Side-chain changes in a nanobody modeled against an Olsenella ABC transporter protein

The target was an ABC transporter domain-containing protein from Olsenella, possibly a single domain of it: MQDSFITAEGLSQQSPRIQSYRDVNLKLAKGQAHAICAEDRSGKTELLLTLAGRMLPTSGTLRVGGIDVGGLRSLARVRRFASLGFFENVNDVERVLKVSVITSAELGLAGKRSNAMATDAFLESCGLLDTADTRIEALDRYTFDWLGIALGMAHDPKLLVVDDIESSLTEHQSLKLARKLKDLARSTGVTVACGVNDYDIAVSFDSVNCISDEARAQEAAWGRKHAEEVA

The starting binder was a 120-residue nanobody: QVQLQESGGGLVQAGGSLRLSCAASGSDFNFFVMGWYRQAPGKQRELVAHSYGEGMTDYADSVKGRFTISRDNAKNTVYLQMNSLKPEDTAVYYCNALEYISYRARDSYWGQGTQVTVSS

Computed backbone of the complex, before any changes:
Amino acid sequence: MQDSFITAEGLSQQSPRIQSYRDVNLKLAKGQAHAICAEDRSGKTELLLTLAGRMLPTSGTLRVGGIDVGGLRSLARVRRFASLGFFENVNDVERVLKVSVITSAELGLAGKRSNAMATDAFLESCGLLDTADTRIEALDRYTFDWLGIALGMAHDPKLLVVDDIESSLTEHQSLKLARKLKDLARSTGVTVACGVNDYDIAVSFDSVNCISDEARAQEAAWGRKHAEEVA
Amino acid sequence: QVQLQESGGGLVQAGGSLRLSCAASGSDFNFFVMGWYRQAPGKQRELVAHSYGEGMTDYADSVKGRFTISRDNAKNTVYLQMNSLKPEDTAVYYCNALEYISYRARDSYWGQGTQVTVSS
């Protein structure tokens, strides 16, 4: 298929300070939810930030939404249409703020109405109205992760990247969040790239993209186990 | 560059009132979460109130009904009206401006602080 939103070939980020992703090949279809499957400390977070115009690769080729990524100007172009869920140490939130506070701020940044009515309507549209008066520090992790995703969508992005959804979540919560991401891609046309550790969870996405040797081994083992189930 | 200057602190008897002001300069603050924090001796800095969005406010539970935050965008000034003051309200009060940028780390700007002392 020639209509990939993201194409990466031999994509690596290897620097004197940080050894992260290496030799990554991606072909991510537009308007779908894609799993980026790898273990912790595999460069998964750095790859996601690279796809969203927040980091540069050190080698290989990357094309995102029609932009050939090669330097700071190209990163800025990608950032215009690429949003993040919550990434630790990248877009941290003041923990004492209420959900309504950060939602109103995000709507204002997106050029939208940010009064109480608009804020409540946005939260209702994503199923978070009940949390409006809850402070960030009091949210469970699932709700916190979903809030980050919802706020990213306030900018009507073409690309949404989501950090590891399994961190501090049960398998049930991870699968529920994966379903929400698929529904979001289907209903809005946004392309989603989401970090996932467990291959069994990754298969619930529209595609699975293993970027480490351990993840590829999981993929192979999964295929052998389920070969008789594929008729 | 964002600069914040607090004023209006002082000594007051319990049950009394004070009004704090925070003059802001250097940027358009319509998209900032403006707020007041306080720090009593030996304690962590804590939230008092925020003013954000189009007329929205938020208060710490300990000050609800007694304190009112307001904003005058024409003067780039945020106020904290403090009524029914208690000795527990004694602290240095700091003005804060939070700039939210969805794609980058949030920036936070602080004033120098103004002392509020409530005598019993």

The site comprised the target's helical stretch around Ser100 to Leu109 and loop residues from Val90 to Lys98, along with Arg54, Arg79, Arg135 and His155. All structures and binding outcomes here were computed, not measured. Numbering runs sequentially along each chain, not by an antibody scheme, and residues belong to the binder unless marked as the target's. The starting design, the first baseline, could not be placed reliably on the target.

1. With Glu54 to Asp and Asp58 to Gln in CDR2, plus Arg106 to Ile in CDR3, the candidate was predicted to bind more loosely than the baseline. Neither design had a dependable pose, so contacts could not explain the difference.

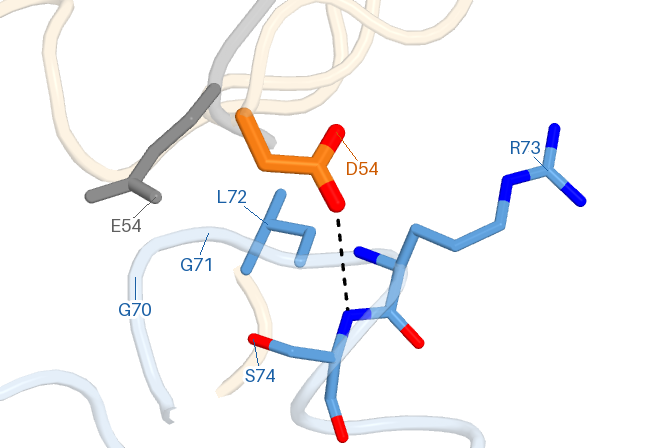
Glu54 to Asp near target Gly70 to Ser74, with the old binder laid onto the new pose; the old side chain is gray, the new one orange and target residues blue. Only one of the repeated predictions is pictured each time, with dashes for its possible hydrogen bonds; only those that persist from model to model count as bonds in the text.

2. In simulations, the candidate carrying Glu54 to Tyr, Met56 to Tyr and Asp58 to Glu in CDR2, with Arg104 to Gln in CDR3, was predicted to bind less favorably than the baseline. Its placement remained uncertain, leaving no identifiable partners for the added rings.

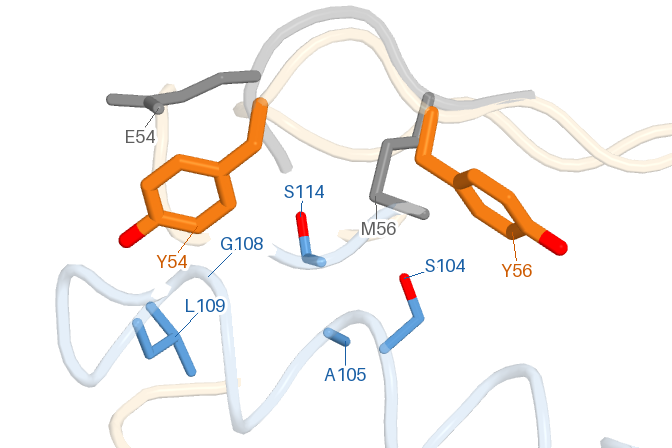
Glu54 to Tyr and Met56 to Tyr near target Ser104, Leu109 and Ser114, with the old binder laid onto the new pose.

3. Given Ala105 to Ile in CDR3, the candidate was expected to fall short of the baseline. The larger, branched side chain brought no settled pose, and the cause of the decline was unclear.

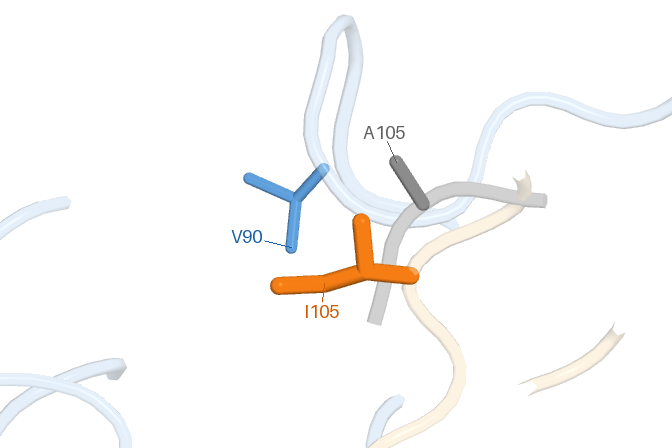
Ala105 to Ile beside target Val90.

4. When Ser102 to Arg in CDR3 was modeled, the complex was stabilized. A well-defined pose emerged, with Arg102 hydrogen-bonding to target His155 and resting against it. Arginine's long chain and hydrogen-bonding tip probably reached a partner that serine could not. This candidate became the baseline.

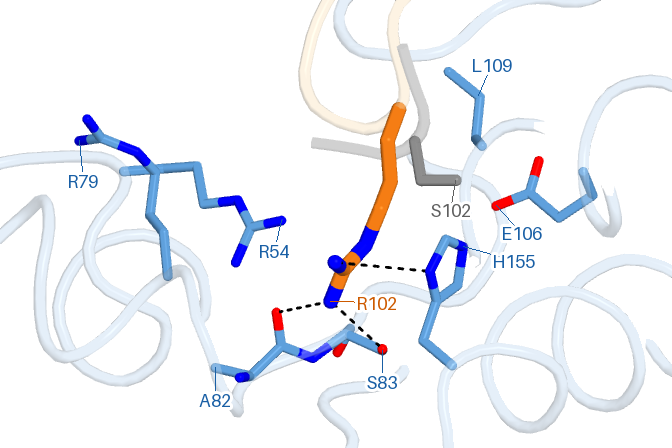
Ser102 to Arg near target Glu106, Leu109 and His155.

5. For Val33 to Ile in CDR1, Tyr52 to Asn and Glu54 to Gly in CDR2, and Tyr103 to Phe in CDR3, predicted binding showed a large decrease. In the baseline, Val33 had grazed target Val101, Tyr52 had lain against target Val101 and Ser104, Glu54 had formed a salt bridge with target Arg113, and Tyr103 had leaned on target Arg54 and Arg79. The pose became unreliable, but no single change could be blamed.

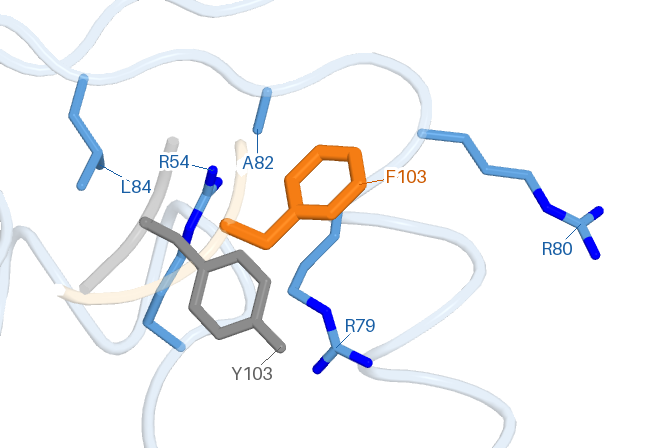
Tyr103 to Phe near target Arg54, Arg79 and Leu84.

6. With Arg102 to Asn, the candidate was predicted to bind far more loosely. The defined pose was lost, and with it the bond to target His155. Asparagine can also donate hydrogen bonds, which suggested that arginine's length or charge mattered.

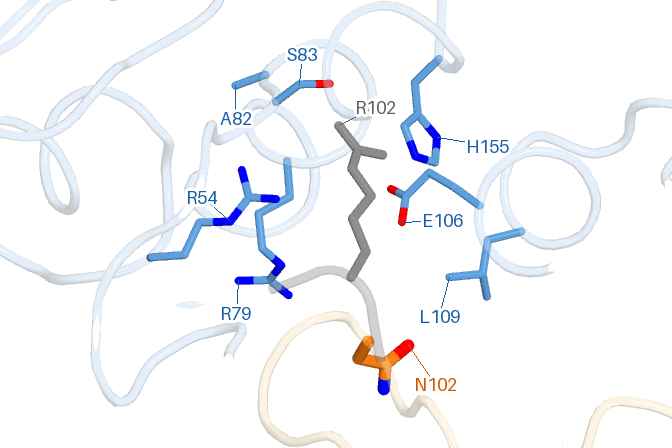
Arg102 to Asn near target Glu106 and His155, with the candidate laid onto the earlier pose.

7. In simulations, the candidate combining Val33 to Ile, Tyr52 to Ser and Ala105 to Ser was predicted to bind far less favorably than the baseline. Val33 and Tyr52 had met the target helix at Val101, while Ala105 had made a backbone-to-backbone hydrogen bond with target Val90. Serine can make that bond too, and without a trustworthy pose the loss went unexplained.

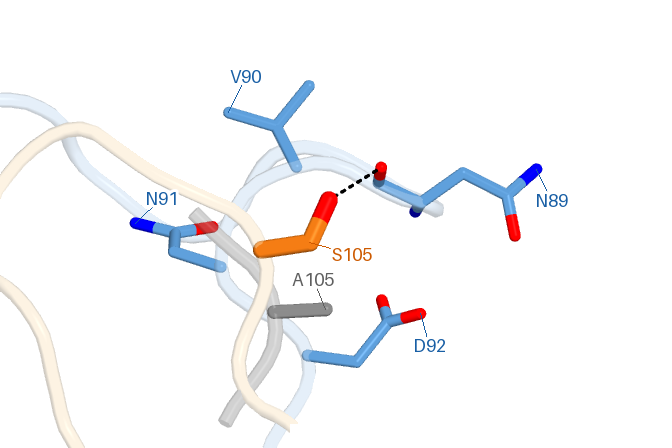
Ala105 to Ser beside target Asn89 to Asp92.

8. Given Tyr52 to Ser, Tyr103 to Phe and Arg104 to Gly, the candidate was expected to fall far short of the baseline. Both tyrosines had rested on the target, whereas Arg104 had only brushed target Val90 and Asn91. No clear pose remained. Glycine may have loosened CDR3, though its effect was not isolated.

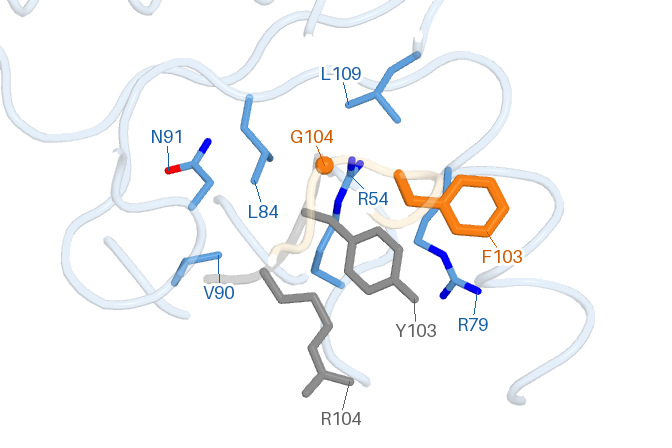
Tyr103 to Phe and Arg104 to Gly near target Arg54, Arg79 and Val90, with the candidate laid onto the earlier pose.

9. When Glu54 to Asp, Asp58 to Asn, Tyr59 to His and Arg102 to Ser were modeled, the complex was greatly destabilized and its geometry became uncertain. Asp58 had formed salt bridges with target Lys98 and Arg135, Glu54 had paired with target Arg113, and Tyr59 had grazed target Arg135. Undoing Arg102 could have sufficed, and neutralizing Asp58 may have added to the cost.

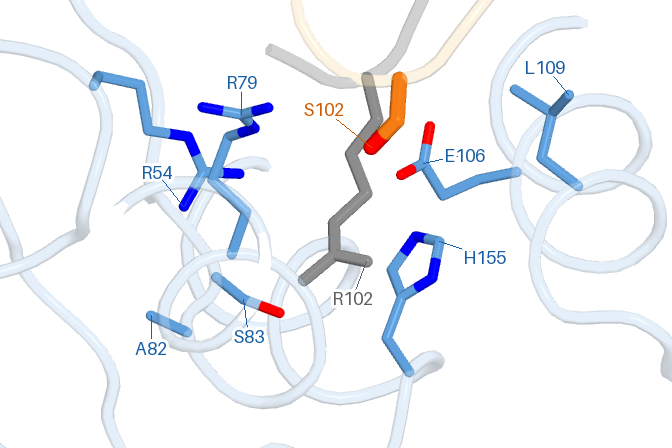
Arg102 to Ser near target Glu106, Leu109 and His155.

10. For Tyr52 to Ser, Glu54 to Gly and Met56 to Val, predicted binding showed a large increase. Ser52 traded ring packing for a hydrogen bond to target Ser104, and Gly54 gave up the salt bridge to target Arg113. Where Met56 had touched target Asn115 and Ala116, Val56 nestled against target Ser100, Val101, Ser104 and Ala116. Phe31, Val33 and Tyr100 gained packing on the helix, while Phe32 lost it. Smaller CDR2 residues plausibly let the helix sit closer, although Ser52 and Gly54 had each appeared in losing combinations. All three changes entered the baseline.

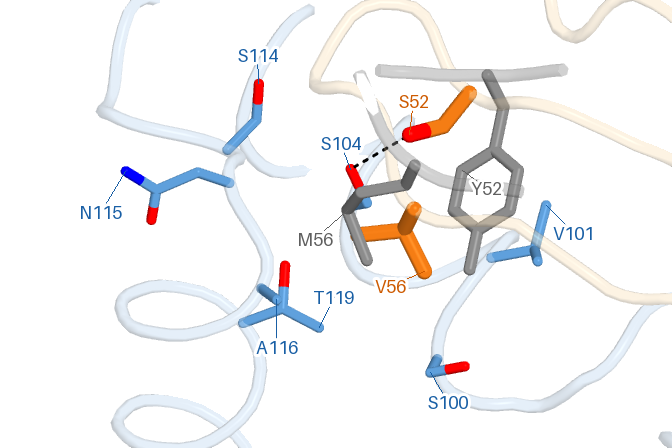
Met56 to Val and Tyr52 to Ser near target Ser100, Val101, Ser104 and Ala116.

11. With Phe29 to Leu and Phe31 to Gly in CDR1, plus Val56 to Met and Tyr103 to Phe, the candidate was predicted to bind far more loosely. Position 29 made no lasting contact either way, Met56 kept valine's partners, and Phe103 touched target Arg54 as well as Arg79. Gly31, however, lost the ring's packing against target Gly108 and Leu109, a likely but unproven cause. Tyr37 and Leu98 also parted from target Val96 and Leu97.

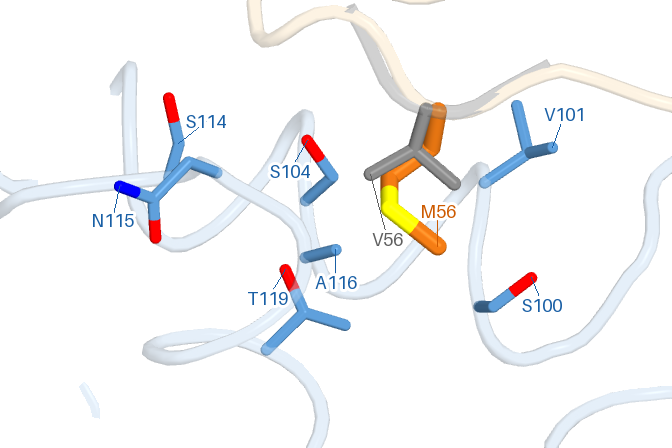
Val56 to Met near target Ser100, Val101, Ser104 and Ala116.

12. In simulations, the Arg106 to Ser candidate was predicted to bind about as favorably as the baseline, which was retained. Arg106 had hydrogen-bonded to the backbone of target Asp92 and lain against target Val93, while serine made no persistent contact. Those interactions apparently contributed little overall.

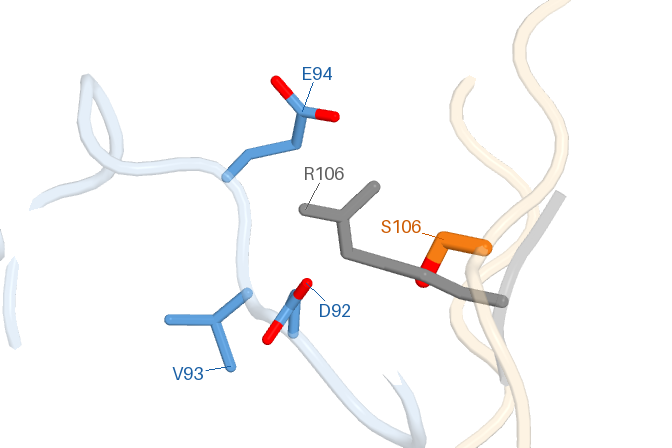
Arg106 to Ser beside target Asp92, Val93 and Glu94.

13. Given Tyr103 to Ile, Ala105 to Ser and Arg106 to Ser, the candidate was expected to fall short of the baseline. Position 103 shifted its packing from target Arg79 to Arg54, Ser105 kept the backbone bond to target Val90, and Ser106 skimmed target Asp92. Since Ser106 alone had been neutral, a nonpolar isoleucine among target arginines was a reasonable suspect.

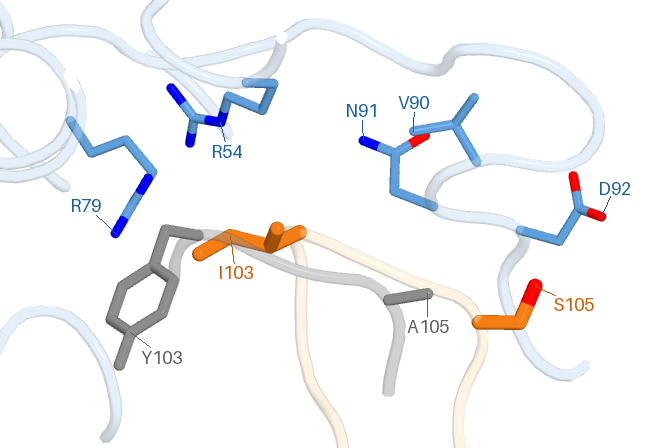
Tyr103 to Ile and Ala105 to Ser near target Arg54, Arg79 and Val90.

14. When Arg104 to Tyr, Ala105 to Ser, Arg106 to Ser and Asp107 to Arg were modeled, the complex was stabilized. Ser105 kept alanine's backbone bond, added hydrogen bonds to the backbone of target Val90 and Asp92, and packed against target Asn91. Tyr104 and Ser106 made only glancing contacts, and position 107 still had no steady partner. The Ser105 hydroxyl seemed to suit this loop, but it had also appeared in losing candidates, so its neighbors probably mattered. All four changes were carried forward.

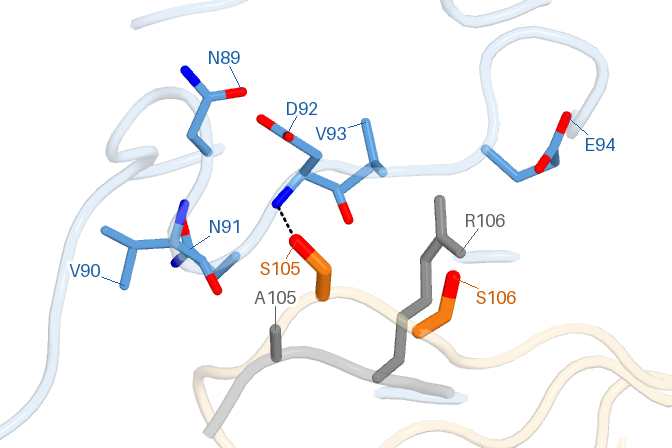
Ala105 to Ser and Arg106 to Ser along target Asn89 to Glu94.

15. For Ser52 to Tyr, predicted binding showed a large decrease. The hydrogen bond to target Ser104 disappeared along with any reliable pose. Tyrosine had fitted an earlier baseline, so the remodeled interface presumably no longer had room for it.

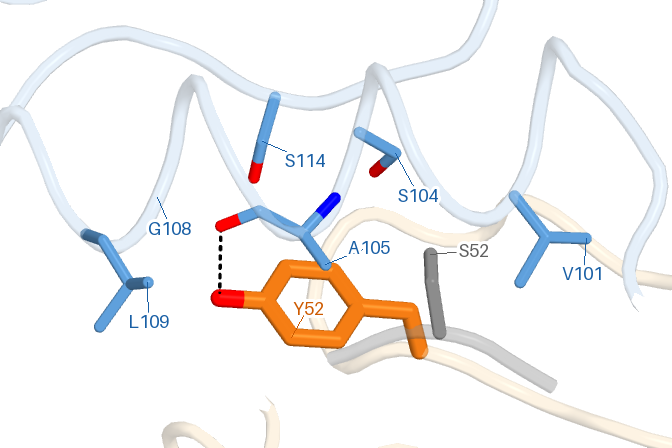
Ser52 to Tyr near target Val101, Ser104 and Ala105.

16. With Val33 to Ile, Ile101 to Arg and Tyr103 to Glu, the candidate was predicted to bind more tightly. Ile33 extended valine's contact with target Val101 to target Leu97 and Ala105, while position 101 in CDR3 still only brushed target Leu109. Glu103 exchanged tyrosine's packing and its hydrogen bond to target Ser83 for a salt bridge with target Arg54. Arg102 left target His155 for target Glu106, Asn91 and the Leu84 backbone. Fuller nonpolar packing and charge pairing may both have helped, and all three changes were kept.

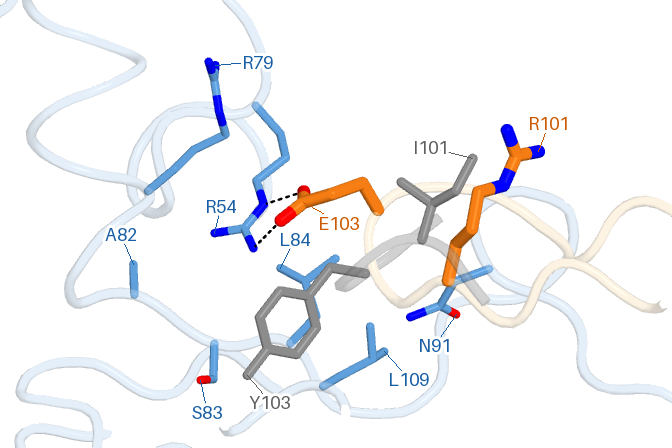
Tyr103 to Glu and Ile101 to Arg near target Arg54, Ser83 and Leu109.

Candidate 16 was the best overall, with a confidently modeled interface and predicted binding far better than the start's: QVQLQESGGGLVQAGGSLRLSCAASGSDFNFFIMGWYRQAPGKQRELVAHSSGGGVTDYADSVKGRFTISRDNAKNTVYLQMNSLKPEDTAVYYCNALEYRREYSSRSYWGQGTQVTVSS

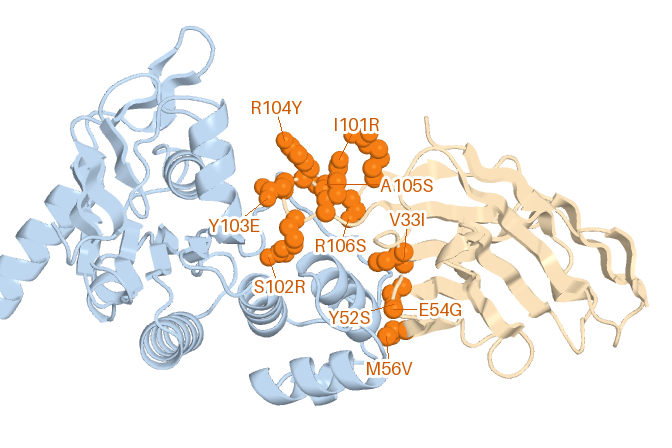
The final complex, with the target pale blue, the binder pale orange and side chains that differ from the start as orange spheres.

The predictions favored arginine at binder position 102, which ultimately formed a salt bridge with target Glu106 and hydrogen bonds to the backbone of target Leu84 and Gly148. In the later interface they also favored a small serine at 52, facing target Ser104. Single changes supported both preferences.

The other preferences rested on grouped changes or contacts alone. Along the target helix and neighboring Leu97, the models favored nonpolar or aromatic packing from binder Phe31, Ile33, Val56, Leu98 and Tyr100. They placed acids opposite the target's basic residues, with Asp58 facing target Lys98 and Arg135 and Glu103 facing target Arg54, and a small hydrogen-bonding Ser105 along the target loop. Position 106 tolerated losing its arginine to serine. The predictions argued against shortening Arg102 or restoring tyrosine at 52 and, less certainly, against removing the Phe31 ring, neutralizing Asp58 or putting a bulky branched residue at 105.